The target is the DNA polymerase beta domain protein region from Chrysiogenaceae, and the binder is an antibody Fv. All structures and outcomes here are computed predictions, untested by experiment.

Target sequence: MLHEALKQTNLTAEETRALEKALKQVKTKFAKVVTNAVIYGSTIKQSEPVKRKDLNVLVIMNQKDNDVARSLEEVLEQVDKKIKLDLKILSLEEYVAEAHLESSFYRKVTQEGVEIYKNDELLEPVSS

Starting design: VH: QVQLKESGPGLVAPSQSLSITCTVSGFSLKSSVIHWVRQPPGKGLEWLGVIYYIPYPVYNSALMSRLSINRDNSKSQVFLKLNSLQTDDTAIYYCARYVMTDDELFSYWGQGTLVTVSA VL: DIQMTQSPASLSASVGETVTITCRASENVDNKLAWYQHKQGKSPQLLVYNAYNLAEGVPSRFSGSGSGTQFSLKINSLQPEDFGSYYCQHYKRLPITFGGGTKLEIK

Numbering runs sequentially along each chain. At the start, CDR-H2 lies across the target's helices and strands: heavy-chain Y52 rests on target V96, A99 and H100, heavy-chain I54 meets target N36, Y95 and E115, and heavy-chain Y56 follows the target's tail from L123 to V126. In CDR-H3, heavy-chain R97 forms a salt bridge with target E102, and heavy-chain M100 lies against target L101. CDR-H1 hydrogen-bonds to target E102, Y106 and T110, while CDR-L3 reaches target V96, H100, L101 and S128. This design is the current lead until a mutant improves on it.

Problem: What follows from changing heavy-chain Y to A at position 53, in CDR-H2?

Solution: The edit is predicted to be damaging and is dropped. Alanine keeps both the backbone hydrogen bond to target Y106 and the contact with target T110. The ring may supply useful surface in this setting, but the contacts do not explain the loss.

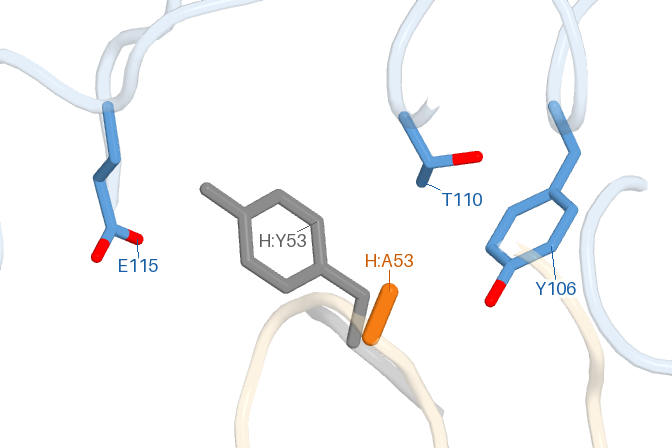
Heavy-chain Y to A at position 53, with the old side chain gray, the new one orange, and target Y106, T110 and E115 blue. Only one of the repeated predictions is pictured each time, with dashes for its possible hydrogen bonds; the description keeps to bonds found in a majority of the models.

Problem: How does a mutant fare with heavy-chain K to L at position 30, I to G at position 54 and Y to I at position 98?

Solution: It is a far poorer predicted binder and is discarded. The original residues, one in each heavy-chain CDR, sit respectively near target K45, against target N36, Y95 and E115, and on target L101. The model cannot place the mutant reliably, so its contacts are unknown and no single edit can be blamed.

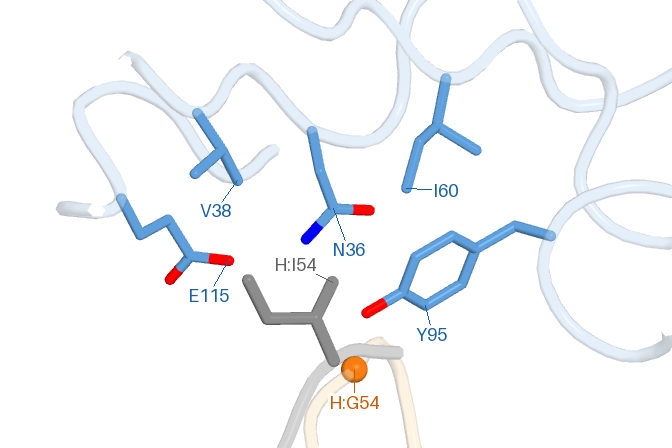
Heavy-chain I to G at position 54, with target N36, V38, Y95 and E115.

Problem: What about heavy-chain K to I at position 30, I to G at position 54 and Y to T at position 56?

Solution: These edits are predicted to destabilize the complex, so the current lead stays. Neither isoleucine nor glycine holds a lasting contact. Threonine only grazes target L123, whereas tyrosine covers the tail and hydrogen-bonds to the backbone of target E124. Shrinking two CDR-H2 side chains probably costs too much packing.

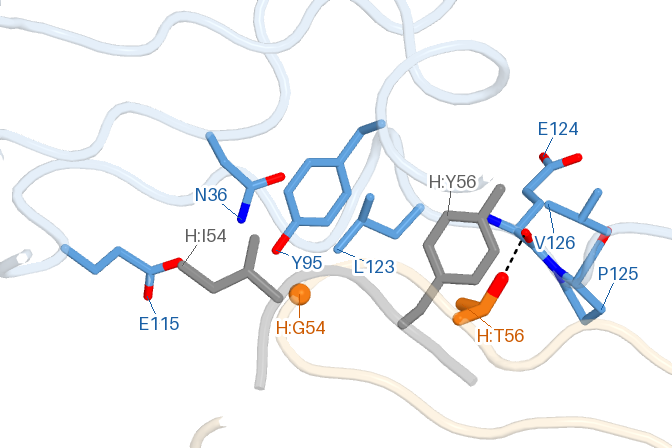
Heavy-chain Y to T at position 56 and I to G at position 54, with target N36, Y95 and L123 to V126.

Problem: What does heavy-chain K to T at position 30, in CDR-H1, do alone?

Solution: The result is a predicted loss, and lysine stays. The edit removes a positive charge close to target K45, but threonine finds no stable partner. Relieving an apparent repulsion need not help, and the contacts leave the cause unclear.

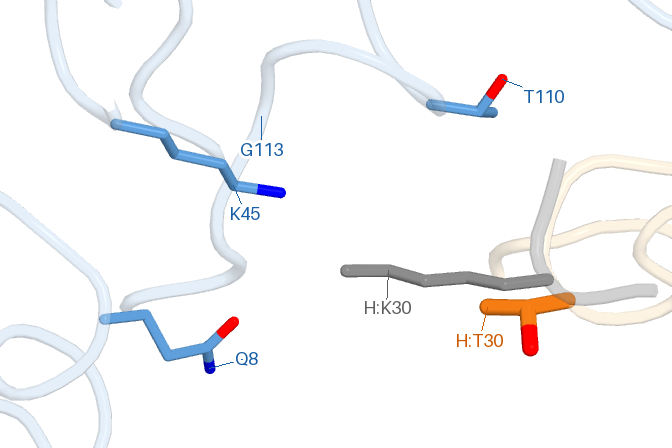
Heavy-chain K to T at position 30, with target K45 and T110.

Problem: How does heavy-chain Y to S at position 53 compare with the current lead?

Solution: This mutant is less likely to bind, by the model, and is set aside. Serine preserves the contacts with target Y106 and T110. CDR-H1 gains some contacts, but heavy-chain H35 loses its hydrogen bond to target H100 and heavy-chain I54 leaves target N36, suggesting an unfavorable shift in the wider fit.

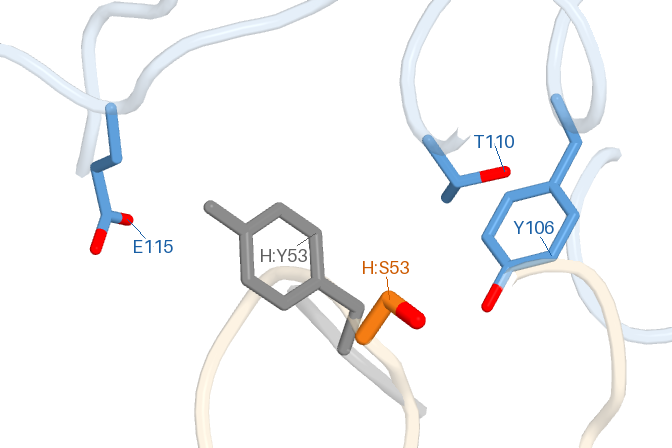
Heavy-chain Y to S at position 53, with target Y106, T110 and E115.

Problem: What comes of heavy-chain S to A at position 32 and Y to I at position 52, with light-chain R to S at position 93?

Solution: The combination is predicted to be advantageous and becomes the current lead. Isoleucine lies against target Y95, V96 and A99, trading tyrosine's contact with target H100 for Y95. A branched aliphatic side chain plausibly suits this nonpolar helix face. Heavy-chain position 32 loses its backbone hydrogen bond to target Y106, and light-chain position 93 only brushes target H100 either way. The credit cannot be divided among the edits.

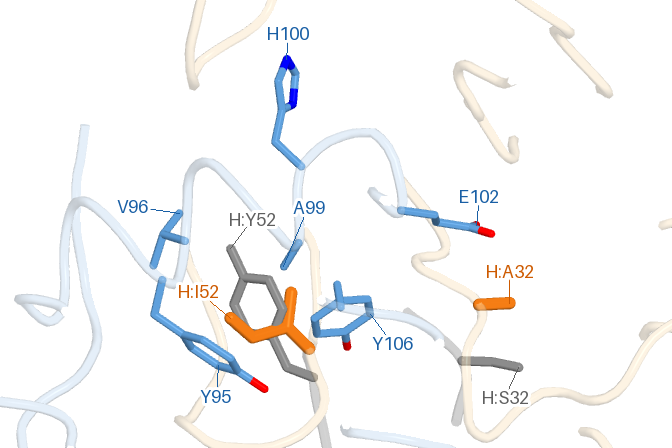
Heavy-chain Y to I at position 52 and S to A at position 32, with target Y95, V96, A99 and Y106.

Problem: What is the effect of heavy-chain Y to L at position 53 and Y to N at position 59?

Solution: The pair is predicted to be tolerated, with no gain, and is not kept. Leucine holds the backbone bond to target Y106 and the contact with T110, but lacks the current lead's packing against target Y106 and V109 and its bond to Y95. Asparagine loses a backbone bond to target V126. New CDR-H1 contacts may compensate.

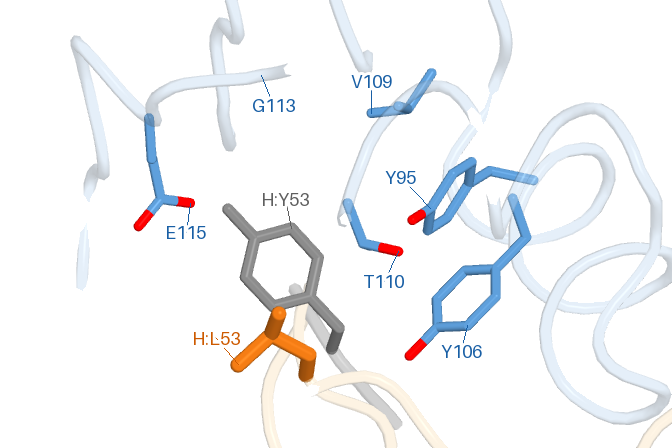
Heavy-chain Y to L at position 53, with target Y95, Y106, V109 and T110.

Problem: How do heavy-chain A to S at position 32, Y to E at position 53 and Y to F at position 56 fare together?

Solution: They give a poorer predicted binder, and the current lead stands. Serine makes only glancing contact, and phenylalanine rests on target L123 as tyrosine does. Glutamate gives up packing against target Y106 and V109. Its charge may be ill suited to this largely nonpolar patch, though that edit is not isolated.

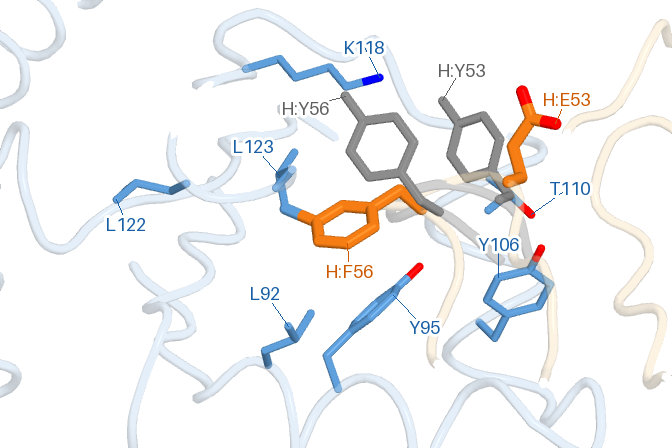
Heavy-chain Y to F at position 56 and Y to E at position 53, with target Y106, T110 and L123.

Problem: What happens with heavy-chain Y to A at position 53 and P to V at position 55?

Solution: The pair is predicted to stabilize the complex and is carried forward. Proline has by now no persistent contact, whereas valine reaches target L92 and Y95. Alanine keeps the backbone bonds to target Y95 and Y106. Since the same alanine edit is a predicted loss in the starting design, its effect seems to depend on its neighbors. Replacing proline may let the loop settle differently.

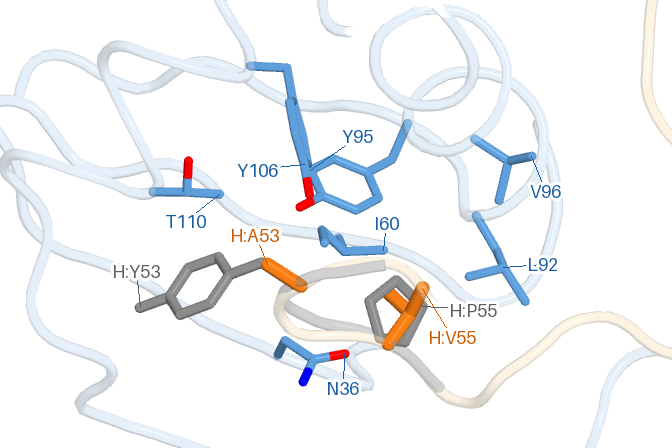
Heavy-chain Y to A at position 53 and P to V at position 55, with target L92, Y95, Y106 and T110.

Problem: What does heavy-chain I to F at position 54 do?

Solution: It brings a predicted gain and joins the current lead. Isoleucine lies against target N36, V38 and Y95. Phenylalanine keeps target V38, reaches T110 and E115, and hydrogen-bonds through its backbone to target N36. This lone edit earns the credit, probably because the broad ring better spans the space between strands and helix.

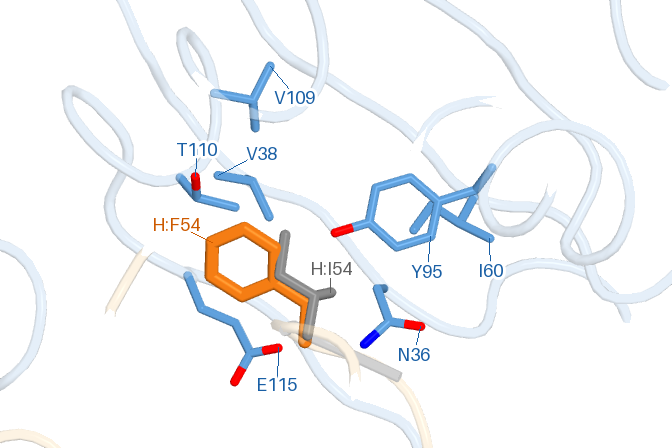
Heavy-chain I to F at position 54, with target N36, V38, T110 and E115.

Problem: What comes of heavy-chain T to E at position 101, in CDR-H3?

Solution: Predicted binding is essentially unchanged, so threonine stays. It has no regular partner, and glutamate only skims target R107. Opposite charges that meet so loosely appear to add little.

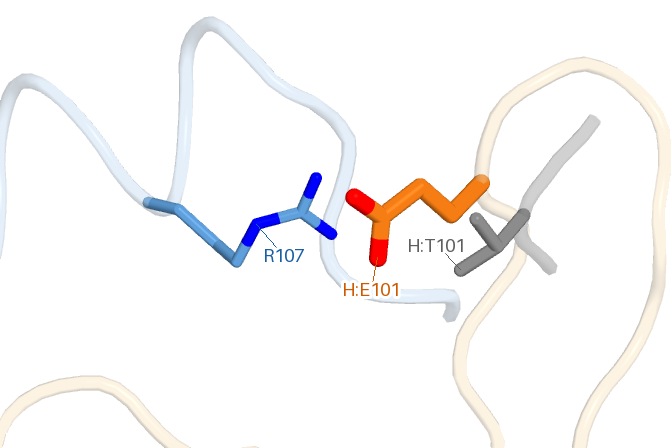
Heavy-chain T to E at position 101, with target R107.

Problem: How does the complex respond to heavy-chain A to E at position 32 and R to H at position 97?

Solution: The edits are predicted to be damaging and are dropped. Histidine loses arginine's salt bridge to target E102, while glutamate puts a negative charge beside that same residue, which alanine only brushes. Both changes plausibly work against this acidic site, although their shares are unknown.

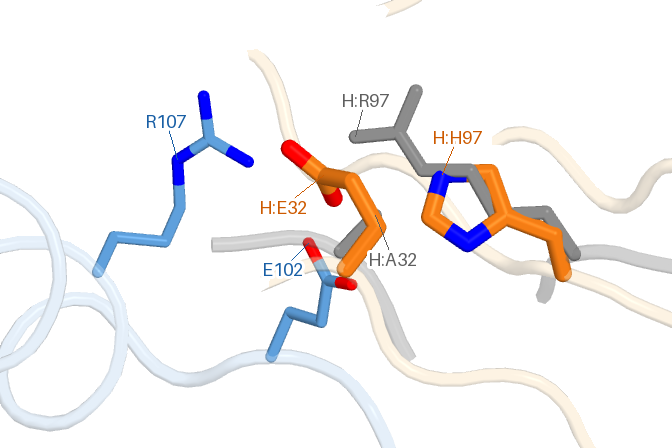
Heavy-chain A to E at position 32 and R to H at position 97, with target E102 and R107.

Problem: What about heavy-chain Y to K at position 56 and E to I at position 104?

Solution: The prediction is neutral, and neither edit is kept. Lysine gives up tyrosine's packing against target E124 and P125, but stays on target L123 and hydrogen-bonds to its backbone, perhaps an even trade. Heavy-chain position 104, in CDR-H3, has no lasting contact in either form.

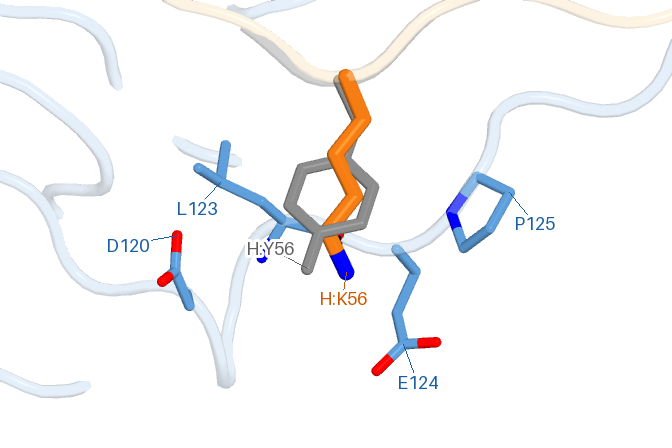
Heavy-chain Y to K at position 56, with target L123, E124 and P125.

Problem: What follows from heavy-chain F to G at position 54 and M to F at position 100, with light-chain S to K at position 93?

Solution: A large predicted loss leaves the current lead in place. Glycine retains the backbone bond to target N36 but none of the ring's packing. At heavy-chain position 100, phenylalanine loses methionine's backbone bond and close fit with target L101. The light-chain residue still only grazes target H100. Weakening two separate anchors is the likely cause.

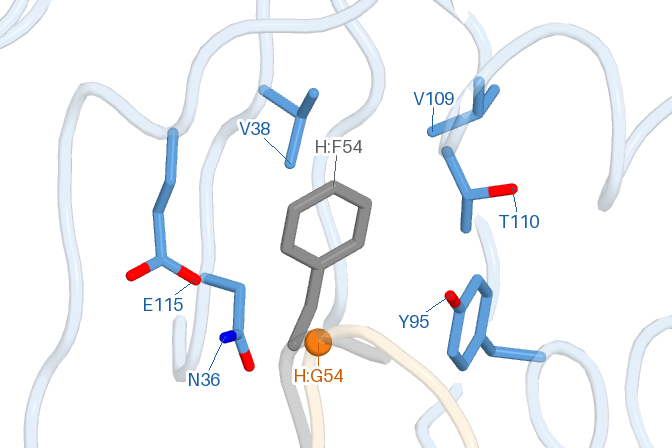
Heavy-chain F to G at position 54, with target N36, V38, T110 and E115.

Problem: How does a mutant fare with heavy-chain V to H at position 33, I to V at position 52 and V to L at position 99?

Solution: It is much less likely to bind, by the model, and is discarded. Histidine gains contacts with target A99 and H100, but loses valine's backbone bond to target E102 and packing against Y106. The shortened heavy-chain residue 52 keeps target A99 while losing Y95, V96 and Y106. Heavy-chain position 99 remains marginal. Poorer coverage of the helices may explain the result.

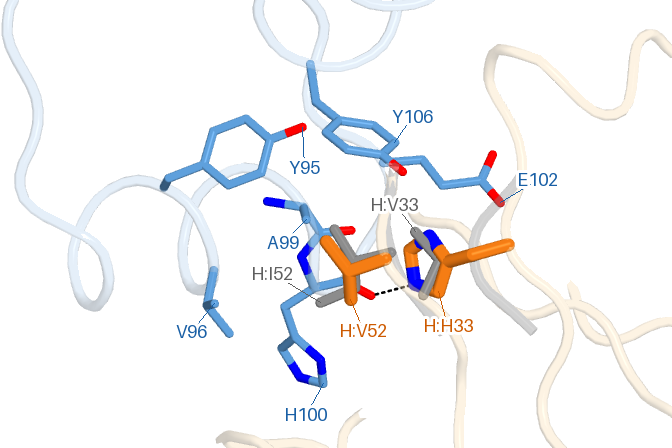
Heavy-chain V to H at position 33 and I to V at position 52, with target Y95, A99, E102 and Y106.

Problem: What is the effect of heavy-chain V to I at position 58 and T to E at position 101?

Solution: The mutant is an equivalent predicted binder and is not adopted. In CDR-H2, isoleucine meets target V96 instead of V126, apparently swapping one nonpolar contact for a similar one. Glutamate, like threonine, finds no consistent partner.

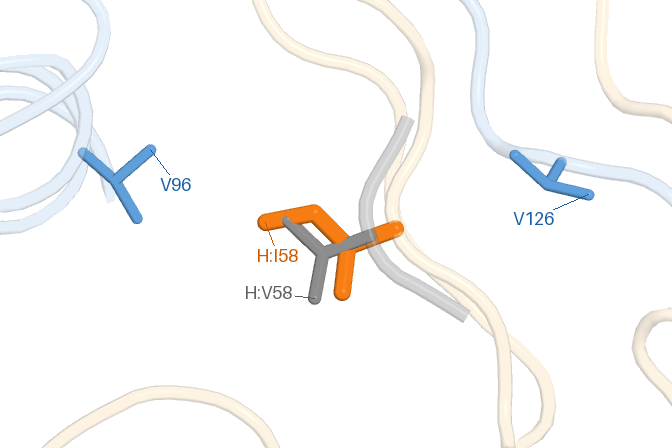
Heavy-chain V to I at position 58, with target V96 and V126.

Problem: What happens with heavy-chain K to L at position 30 and S to T at position 31?

Solution: These edits are predicted to be tolerated without benefit, so the current lead stays. Leucine removes the like charge near target K45 and rests on target T110 and Q111, but loses lysine's hydrogen bond to the latter's backbone. Threonine exchanges serine's contacts with target T110 and Q111 for target Y106 and R107. The changes seem to balance.

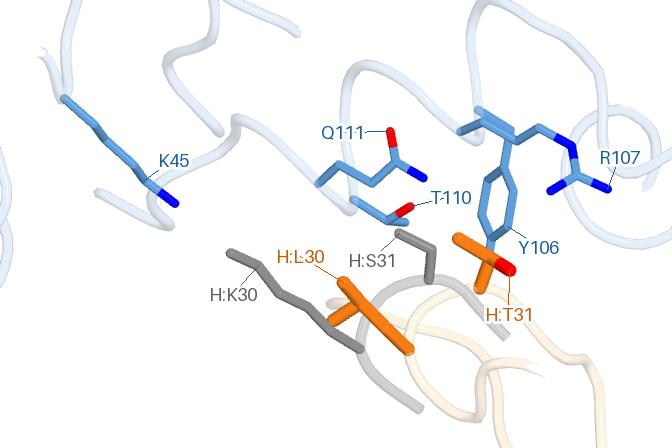
Heavy-chain S to T at position 31 and K to L at position 30, with target K45, Y106, T110 and Q111.

The best design overall is a far better predicted binder than the start, with a confidently modelled interface. It carries heavy-chain S to A at position 32, Y to I at position 52, Y to A at position 53, I to F at position 54 and P to V at position 55, plus light-chain R to S at position 93.

Final design: VH: QVQLKESGPGLVAPSQSLSITCTVSGFSLKSAVIHWVRQPPGKGLEWLGVIIAFVYPVYNSALMSRLSINRDNSKSQVFLKLNSLQTDDTAIYYCARYVMTDDELFSYWGQGTLVTVSA VL: DIQMTQSPASLSASVGETVTITCRASENVDNKLAWYQHKQGKSPQLLVYNAYNLAEGVPSRFSGSGSGTQFSLKINSLQPEDFGSYYCQHYKSLPITFGGGTKLEIK

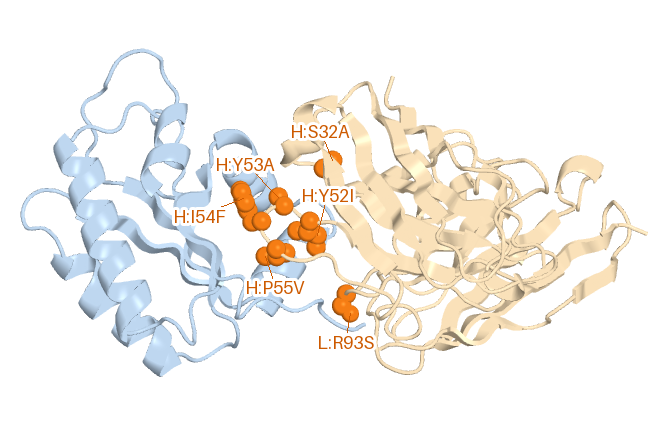
The whole final complex, with the target pale blue, the binder pale orange and side chains that differ from the start as orange spheres.

Against this target, the predictions favor a nonpolar CDR-H2 core. Heavy-chain I52 and V55 place branched side chains on the target helix running from L92 to A99, and heavy-chain F54 sets a ring against target V38, T110 and E115, the only predicted gain traced to a single edit. Heavy-chain position 53 bonds through its backbone, and alanine is favored there only in company with the neighboring edits.

Around that core, the predictions favor keeping the positive heavy-chain R97 opposite target E102, the compact heavy-chain V33 against target Y106, and the flexible heavy-chain M100 on target L101. Heavy-chain positions 56, 58, 101 and 104 accept some variation without predicted gain. The changes to avoid, all inferred from combined edits, are glycine at heavy-chain position 54, a shorter heavy-chain residue 52 paired with a bulkier residue 33, and a negative charge beside target E102.